Designing a minibinder against a bacterial VapC toxin

The target is a VapC family toxin from a bacterial type II toxin-antitoxin system.

Target sequence: MSAPSNPQGSVVIDANVLIAICSKKAGRHIKAEDRLKHYGQQGWHLYAPGVIVAETLYVLCGKYQNGLLTSSEHTTAIQTFQIYMGTINMAPSGDGALIKRAEEIRSGYGCSRSADSIYLALAEELLKSGPGELLTFDQDLQKQAAKNAPTVAIHLLT

Starting design, an 81-residue minibinder: QDFFRRRFPPEVQELFRALLDFLEEFDDDPGDIDAYLNFDFFDLQEYLEDRLGPDTAKRLLFLYLVFREEIVEAFKERQAQ

Predicted structure:
């Protein structure tokens, strides 16, 4: 008889992953969906900070206004976003509880990428309860994590 | 079902049972599998939240999204038996 192999883990989802899933661009959504299936097979839970909502809506609106999405594609993207948000856990104590650590992380790299620090702070917090990582397409986020939040494992989608 | 149990994590088996309970409440014809599984995602979400709470619902909805094709296959196999 063998013991269960892995504890339940958590993955923090960067807004650019949801944006790729919702906008269905150039196969990036397939890569994201494949990785999510991997987490589902492992019994991991999806997490995101609440700021993901405003970030994702803003970018999808911009894609529509810039002609990268038709009106119907934008409507479908919003529906997809609503569906995925129904599967994602928010920060257990709210975004507000992450402020102190997020500001410590941000202070290491300035204001131009300040939204990233909330995602990294959440990922660090979740590591207290089990294995985890942050899922992103953004190589610069990986570089900032290595420097300013090095305990956070990054899974970089390319 | 034993075949489904061998192929999926225990949580997906929990999803399958919850989905069966959900579908039975809609009084749909189980012989038409495409109609039987053509439900509004948000109806499933509301059902799971009401019965199991929001945390369990998020978990099961995630598994539904990522295993949907396998779940449909399992329903077809169950119906054929």
């Amino acid at each position: 008889m063998s013991a269960p192999s892995n504890p339940q883990g958590s993955v923090v989802i960067d807004a650019n992953v949801l944006i790729a899933i919702c906008s269905k661009k150039a196969g990036r959504h397939i890569k994201a969906e494949d990785r999510l299936k991997h987490y589902g097979q492992q019994g991991w839970h999806l997490y995101a900070p609440g700021v993901i909502v405003a970030e994702t809506l803003y970018v999808l609106c911009g894609k529509y206004q810039n002609g990268l999405l038709t009106s119907s594609e934008h409507t479908t993207a919003i529906q997809t976003f609503q569906i995925y948000m129904g599967t994602i856990n928010m920060a257990p104590s709210g975004d507000g509880a992450l402020i102190k650590r997020a500001e410590e992380i941000r202070s290491g790299y300035g204001c131009s990428r300040s939204a990233d620090s909330i995602y990294l702070a959440l990922a660090e917090e979740l590591l207290k309860s089990g294995p985890g990582e942050l899922l992103t397409f953004d190589q610069d986020l990986q570089k900032q994590a290595a420097k300013n939040a090095p305990t956070v494992a990054i899974h970089l989608l390319t | 079902q034993d075949f489904f149990r061998r192929r999926f994590p225990p949580e997906v088996q929990e999803l399958f049972r919850a989905l069966l309970d959900f579908l039975e409440e809609f009084d749909d014809d189980p012989g038409d599998i495409d109609a039987y599984l053509n439900f509004d995602f948000f109806d499933l979400q509301e059902y799971l939240e009401d019965r199991l709470g929001p945390d369990t619902a998020k978990r099961l909805l995630f598994l539904y999204l990522v295993f949907r094709e396998e779940i449909v296959e399992a329903f077809k196999e169950r119906q054929a038996q």

The binder's fifth helix lies across the target, with Phe62 nestled among target Leu36, Tyr39, Gly40, Leu46 and Thr87. On one side, binder Phe41 and Phe42 meet target Ile83; on another, binder Glu70 forms a salt bridge with target Lys37. All structures and binding effects here are a prediction model's presumably reasonable guesses, and none has been measured. Each candidate is compared with the parent sequence, the best design so far.

1. The first candidate has threonine in place of Pro9, which grazes target Gln41, and arginine in place of Lys58, which lies against target Thr87, Ile88 and Asn89. It comes out ahead in the prediction, and both edits enter the parent sequence. Arg58 keeps that packing and adds a hydrogen bond to target Asn89, a plausible source of the gain, while Thr9 makes no lasting contact.

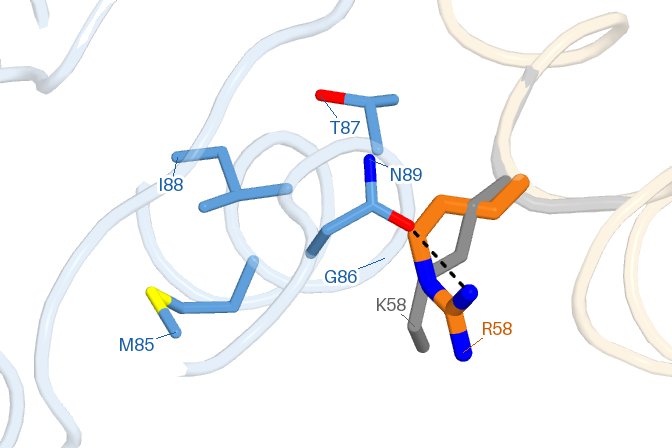
Arginine in place of Lys58 near target Thr87, Ile88 and Asn89, with the old side chain gray, the new one orange and target residues blue. Dashes in these pictures mark polar contacts in a single prediction; some don't hold up in repeat predictions, and the text doesn't count them.

2. Phenylalanine goes in place of Gln45, which brushes target Gly86, and glutamine in place of Arg59, which contacts target Gly43, Trp44 and His45. Computed binding goes down. Phe45 adds nothing, and the shorter Gln59 keeps the hydrogen bond to the target's Trp44 backbone but leaves Gly43. The binder's Glu70 salt bridge also breaks, so either loss may contribute.

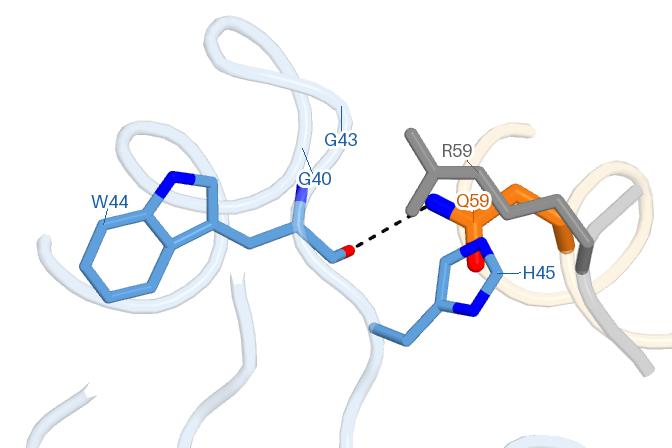
Glutamine in place of Arg59, with target Gly43, Trp44 and His45.

3. Here lysine returns in place of Arg58, the partner of target Asn89, and valine stands in place of Glu70, the partner of target Lys37. The pair is predicted to destabilize the complex. Lys58 hydrogen-bonds to the target's Ile88 backbone instead, and Val70 cannot form a salt bridge. Both polar changes are possible causes.

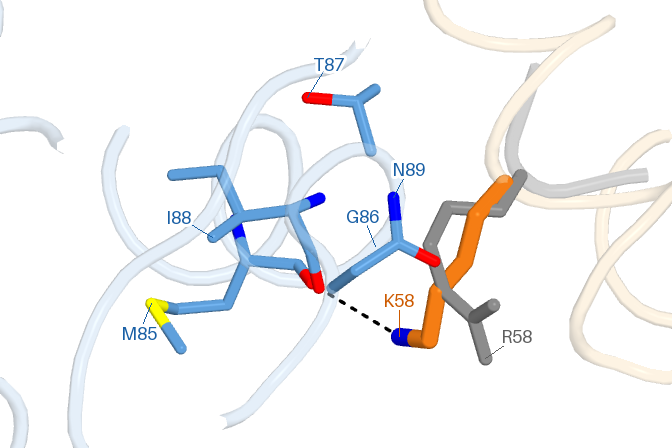
Lysine in place of Arg58, with target Thr87, Ile88 and Asn89.

4. This candidate puts tyrosine in place of both Phe42, which rests on target Gln82 and Ile83, and Arg58, beside target Asn89. It falls far behind in the prediction. The model cannot place the binder reliably, so contacts offer no explanation.

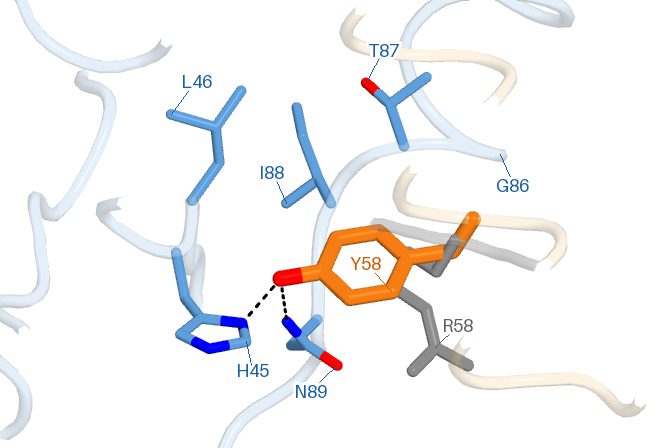
Tyrosine in place of Arg58, with target Thr87, Ile88 and Asn89.

5. Methionine in place of Phe42, next to target Gln82 and Ile83, accompanies phenylalanine in place of Val66, which touches target Leu36 and Lys37. Computed binding drops sharply. Met42 loses target Ile83, while Phe66 extends to target Glu33 and Tyr84. The ring may disturb the helix's seating, since binder Leu65 leaves target Thr87 and the Glu70 salt bridge opens.

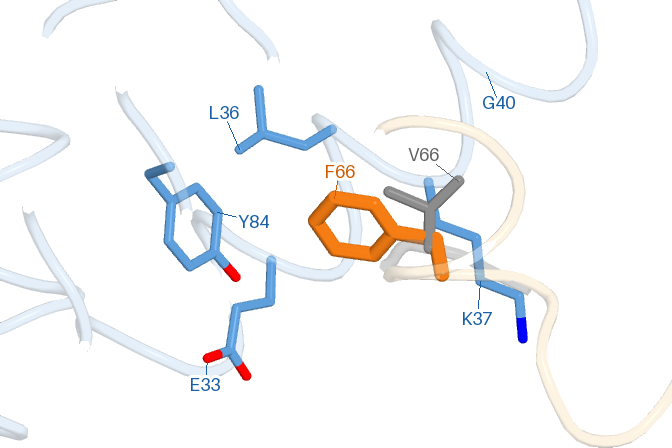
Phenylalanine in place of Val66, with target Glu33, Leu36, Lys37 and Tyr84.

6. The edits are arginine in place of Phe42, on target Gln82 and Ile83, and asparagine in place of Gln45, at the fringe of target Gly86. They are predicted to destabilize the complex. Neither new residue holds a contact, and a charged side chain is probably a poor substitute for a ring against isoleucine.

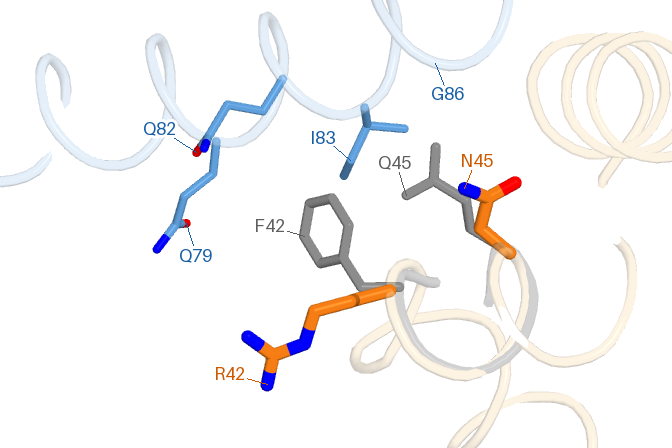
Arginine in place of Phe42 and asparagine in place of Gln45, with target Gln82, Ile83 and Gly86.

7. Alanine goes in place of Leu61, which skims target Gly86 and Thr87, and glutamine in place of Val66, against target Leu36 and Lys37. The candidate comes out far behind in the prediction. Gln66 keeps both neighbors and Ala61 remains peripheral, but binder Arg58, Phe62 and Leu65 each lose some packing, suggesting a less snug helix.

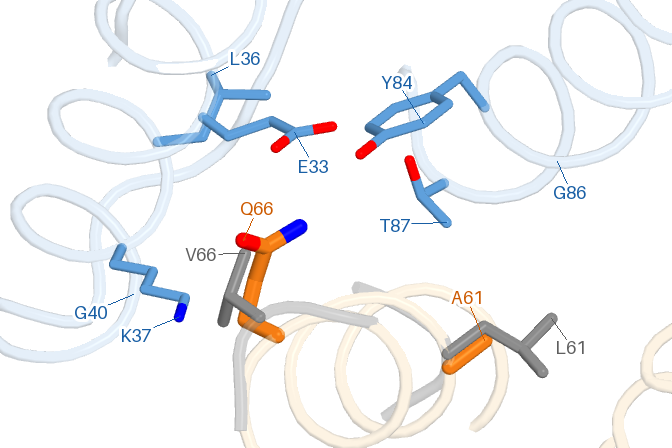
Glutamine in place of Val66 and alanine in place of Leu61, with target Leu36, Lys37, Gly86 and Thr87.

8. Next comes phenylalanine in place of Leu61, near target Gly86 and Thr87, with histidine in place of Phe67, which covers target Lys37, Gly40 and Gln41. Computed binding goes down steeply. Phe61 reaches target Ile83, but His67 only grazes target Lys37 and Gln41. The smaller, more polar ring probably covers this helical surface less well.

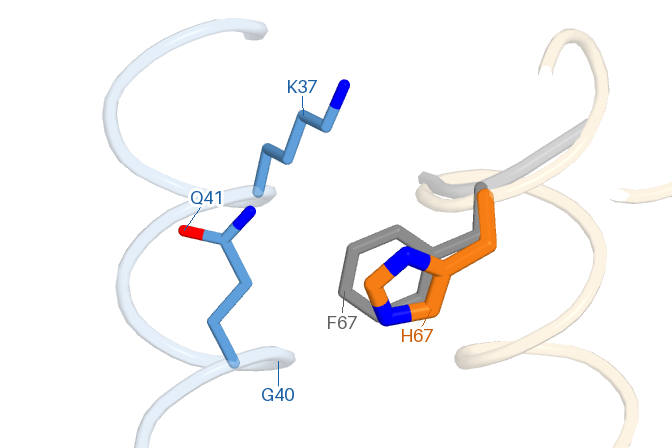
Histidine in place of Phe67, with target Lys37, Gly40 and Gln41.

9. This candidate carries valine in place of Phe4, which has no lasting target contact, and arginine in place of Glu11, which brushes target Gly43. The edits are predicted to stabilize the complex, and both join the parent sequence. Val4 settles against target Lys37 and Gln41, making a backbone hydrogen bond to the latter, and Arg11 meets target Gln8. Binder Phe8 and Thr9 also engage target Gln41. The smaller residue at position 4 may let this segment approach, although neither edit is tested alone.

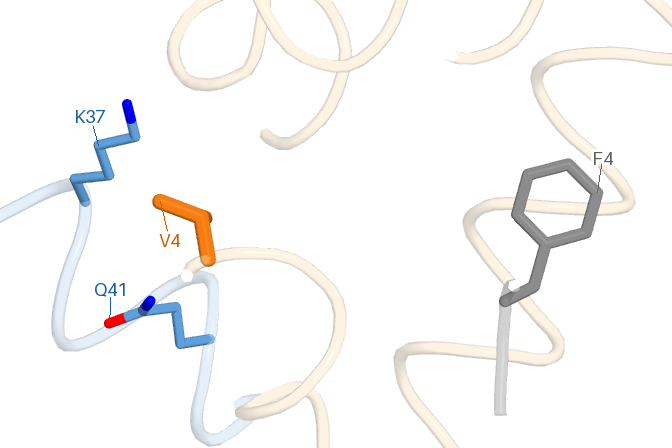
Valine in place of Phe4 near target Lys37 and Gln41, with the old binder laid onto the new pose.

10. Arginine stands in place of Asp55, which has no stable target partner, and isoleucine in place of Val66, now touching target Lys37. The prediction puts this candidate far behind. Arg55 hardly reaches target His45 and Tyr47, and Ile66 adds target Leu36, but binder Val4 loses its hold. Extra bulk at position 66 might obstruct that approach.

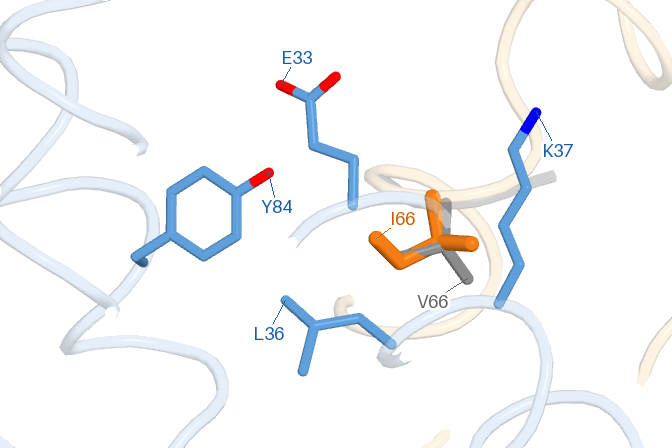
Isoleucine in place of Val66, with target Leu36 and Lys37.

11. Alanine in place of Phe41, which lies on target Ile83, is paired with histidine in place of Phe67, over target Lys37, Gly40 and Gln41. A large destabilization of the complex is predicted. Ala41 still touches target Ile83, His67 misses target Gly40, and binder Val4 detaches. Reduced nonpolar coverage at either site could be responsible.

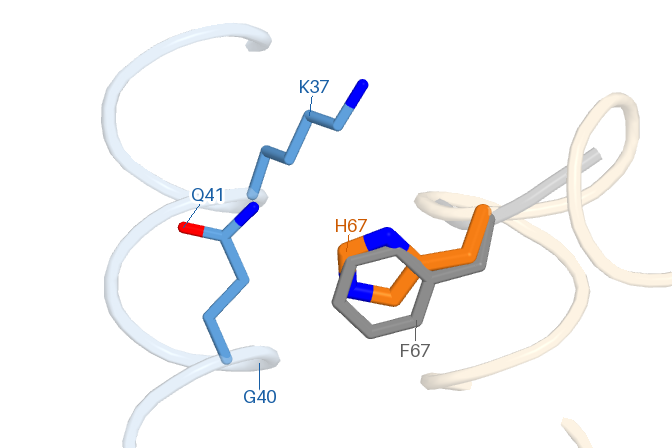
Histidine in place of Phe67, with target Lys37, Gly40 and Gln41.

12. Phenylalanine goes in place of Arg59, which hydrogen-bonds to target Gln8 and Gly43 and leans on His45, and valine in place of Leu65, against target Ile83 and Tyr84. Computed binding goes up, and the parent sequence takes both edits. Phe59 lies on target Gly43 and His45, Val65 touches target Tyr84 and Thr87, and binder Phe62 regains target Tyr39. Binder Thr9 now hydrogen-bonds to target Gln8. Better packing apparently outweighs losing the arginine's hydrogen bonds and the Glu70 salt bridge.

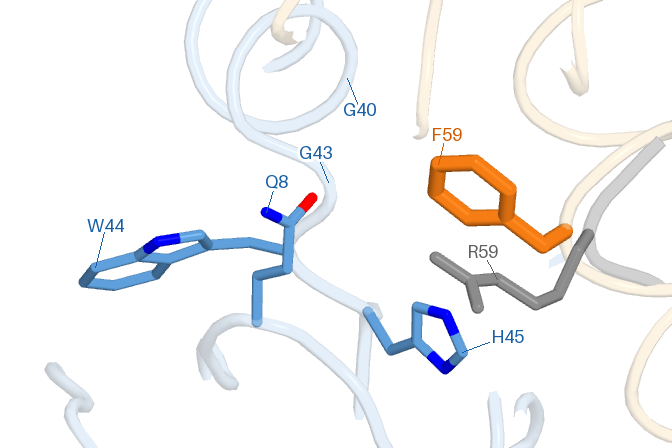
Phenylalanine in place of Arg59, with target Gln8, Gly43 and His45.

13. Here isoleucine is in place of Arg58, hydrogen-bonded to target Asn89, and phenylalanine in place of Val65, on target Tyr84 and Thr87. Computed binding falls a long way. Ile58 preserves the packing but cannot make that bond, and Phe65 trades both neighbors for target Ile83, perhaps because it is too large for valine's space. Binder Val4 also leaves target Gln41.

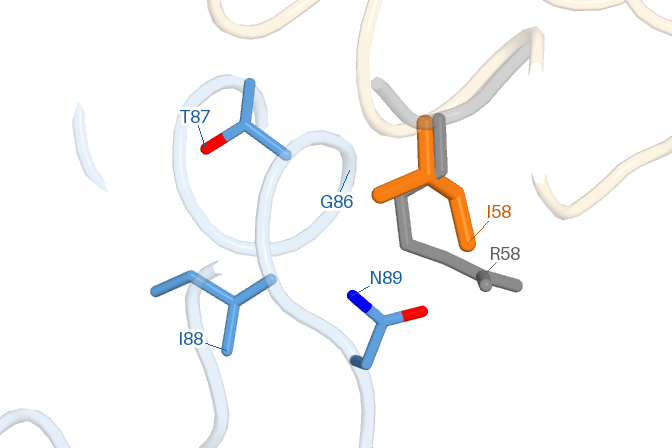
Isoleucine in place of Arg58, with target Thr87, Ile88 and Asn89.

14. The candidate has leucine in place of Phe41, which spans target Ile83 and Gly86, and glycine in place of Asp55, just brushing target Asn89. It is predicted to destabilize the complex greatly. Leu41 retains only target Ile83, Gly55 grazes target His45, and binder Val4 and Thr9 lose hydrogen bonds. Glycine's flexibility may loosen the fifth helix, adding to the lost ring contact.

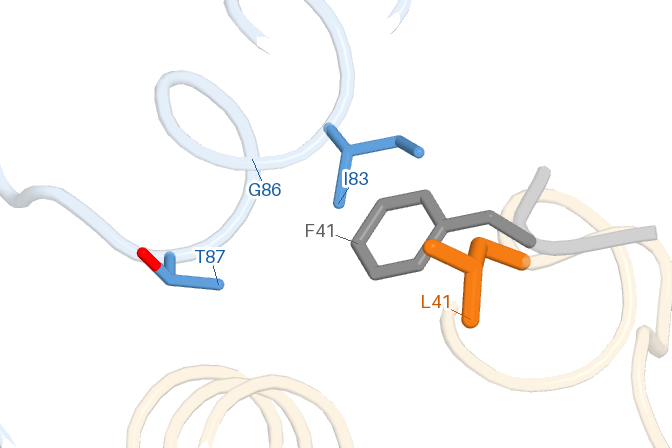
Leucine in place of Phe41, with target Ile83 and Gly86.

15. Valine goes in place of Thr9, which contacts target Gln8, Gln41 and Gln42, and glutamate in place of Phe41, on target Ile83 and Gly86. This one comes out behind in the prediction. Val9 keeps the backbone hydrogen bond to target Gln41 but, lacking a hydroxyl, loses the bond to Gln8. Glu41 leaves target Gly86 and sets a charge beside Ile83, which is probably unfavorable too.

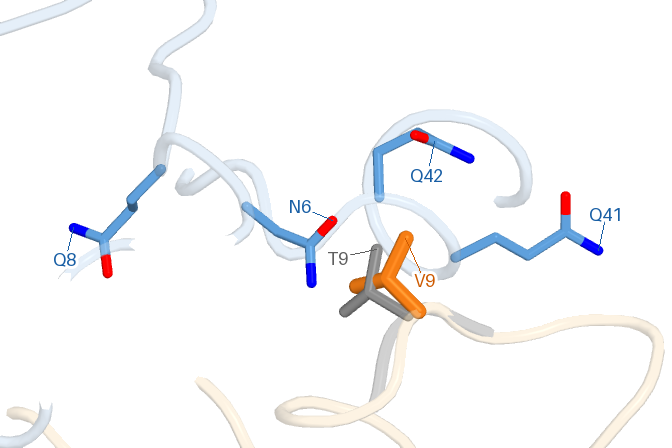
Valine in place of Thr9, with target Gln8, Gln41 and Gln42.

16. Leucine in place of Val12, which lightly touches target Gln8 and Gly40 through Gly43, comes with asparagine in place of Phe59, on target Gly43 and His45. Computed binding goes down. Leu12 holds no contact, while Asn59 hydrogen-bonds to target His45 and Asn89. The binder shifts, restoring its Glu70 salt bridge but pulling Val4 and Phe8 off target Gln41. The new polar contacts apparently do not repay the lost packing.

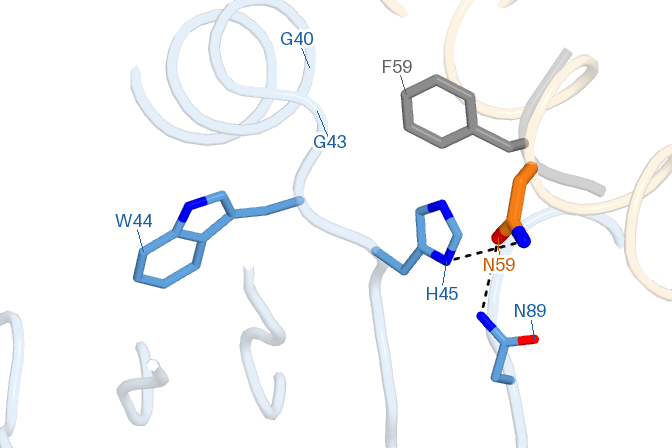
Asparagine in place of Phe59, with target Gly43, His45 and Asn89.

The best design is candidate 12, which comes out far ahead of the start in the prediction and has a confidently modelled interface. It carries Val4, Thr9, Arg11, Arg58, Phe59 and Val65.

Final sequence: QDFVRRRFTPRVQELFRALLDFLEEFDDDPGDIDAYLNFDFFDLQEYLEDRLGPDTARFLLFLYVVFREEIVEAFKERQAQ

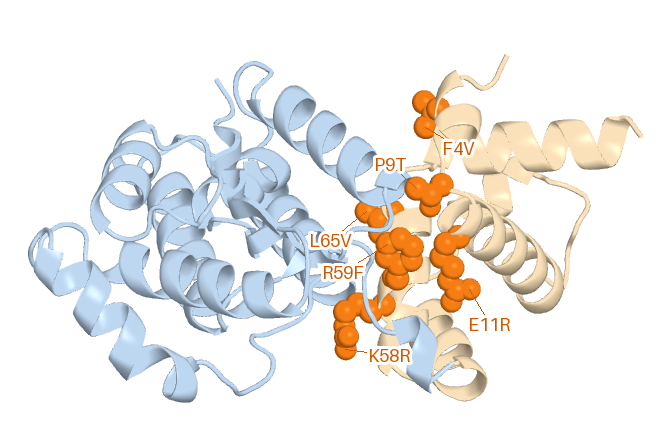
The whole final complex, with the target pale blue, the binder pale orange and side chains that differ from the start as orange spheres.

The predictions favor a binder that covers this target with aromatic rings: Phe62 in the center, Phe67 over target Lys37, Gly40 and Gln41, Phe59 on target Gly43 and His45, and Phe41 and Phe42 along target Gln82, Ile83 and Gly86. Between the rings, they favor compact valines at binder positions 65 and 66. The preferred polar contacts are binder Arg58 to target Asn89 and binder Thr9 to target Gln8, with binder Val4, Arg7, Phe8 and Thr9 gathered around target Gln41. The binder's Glu70 salt bridge appears dispensable.

Because the edits come in pairs, these preferences remain inferences. The predictions argue against bulkier residues at binder positions 65 and 66, smaller or more polar substitutes for the interface rings, replacing Arg58, and changes that pull the binder's first helix away from target Gln41.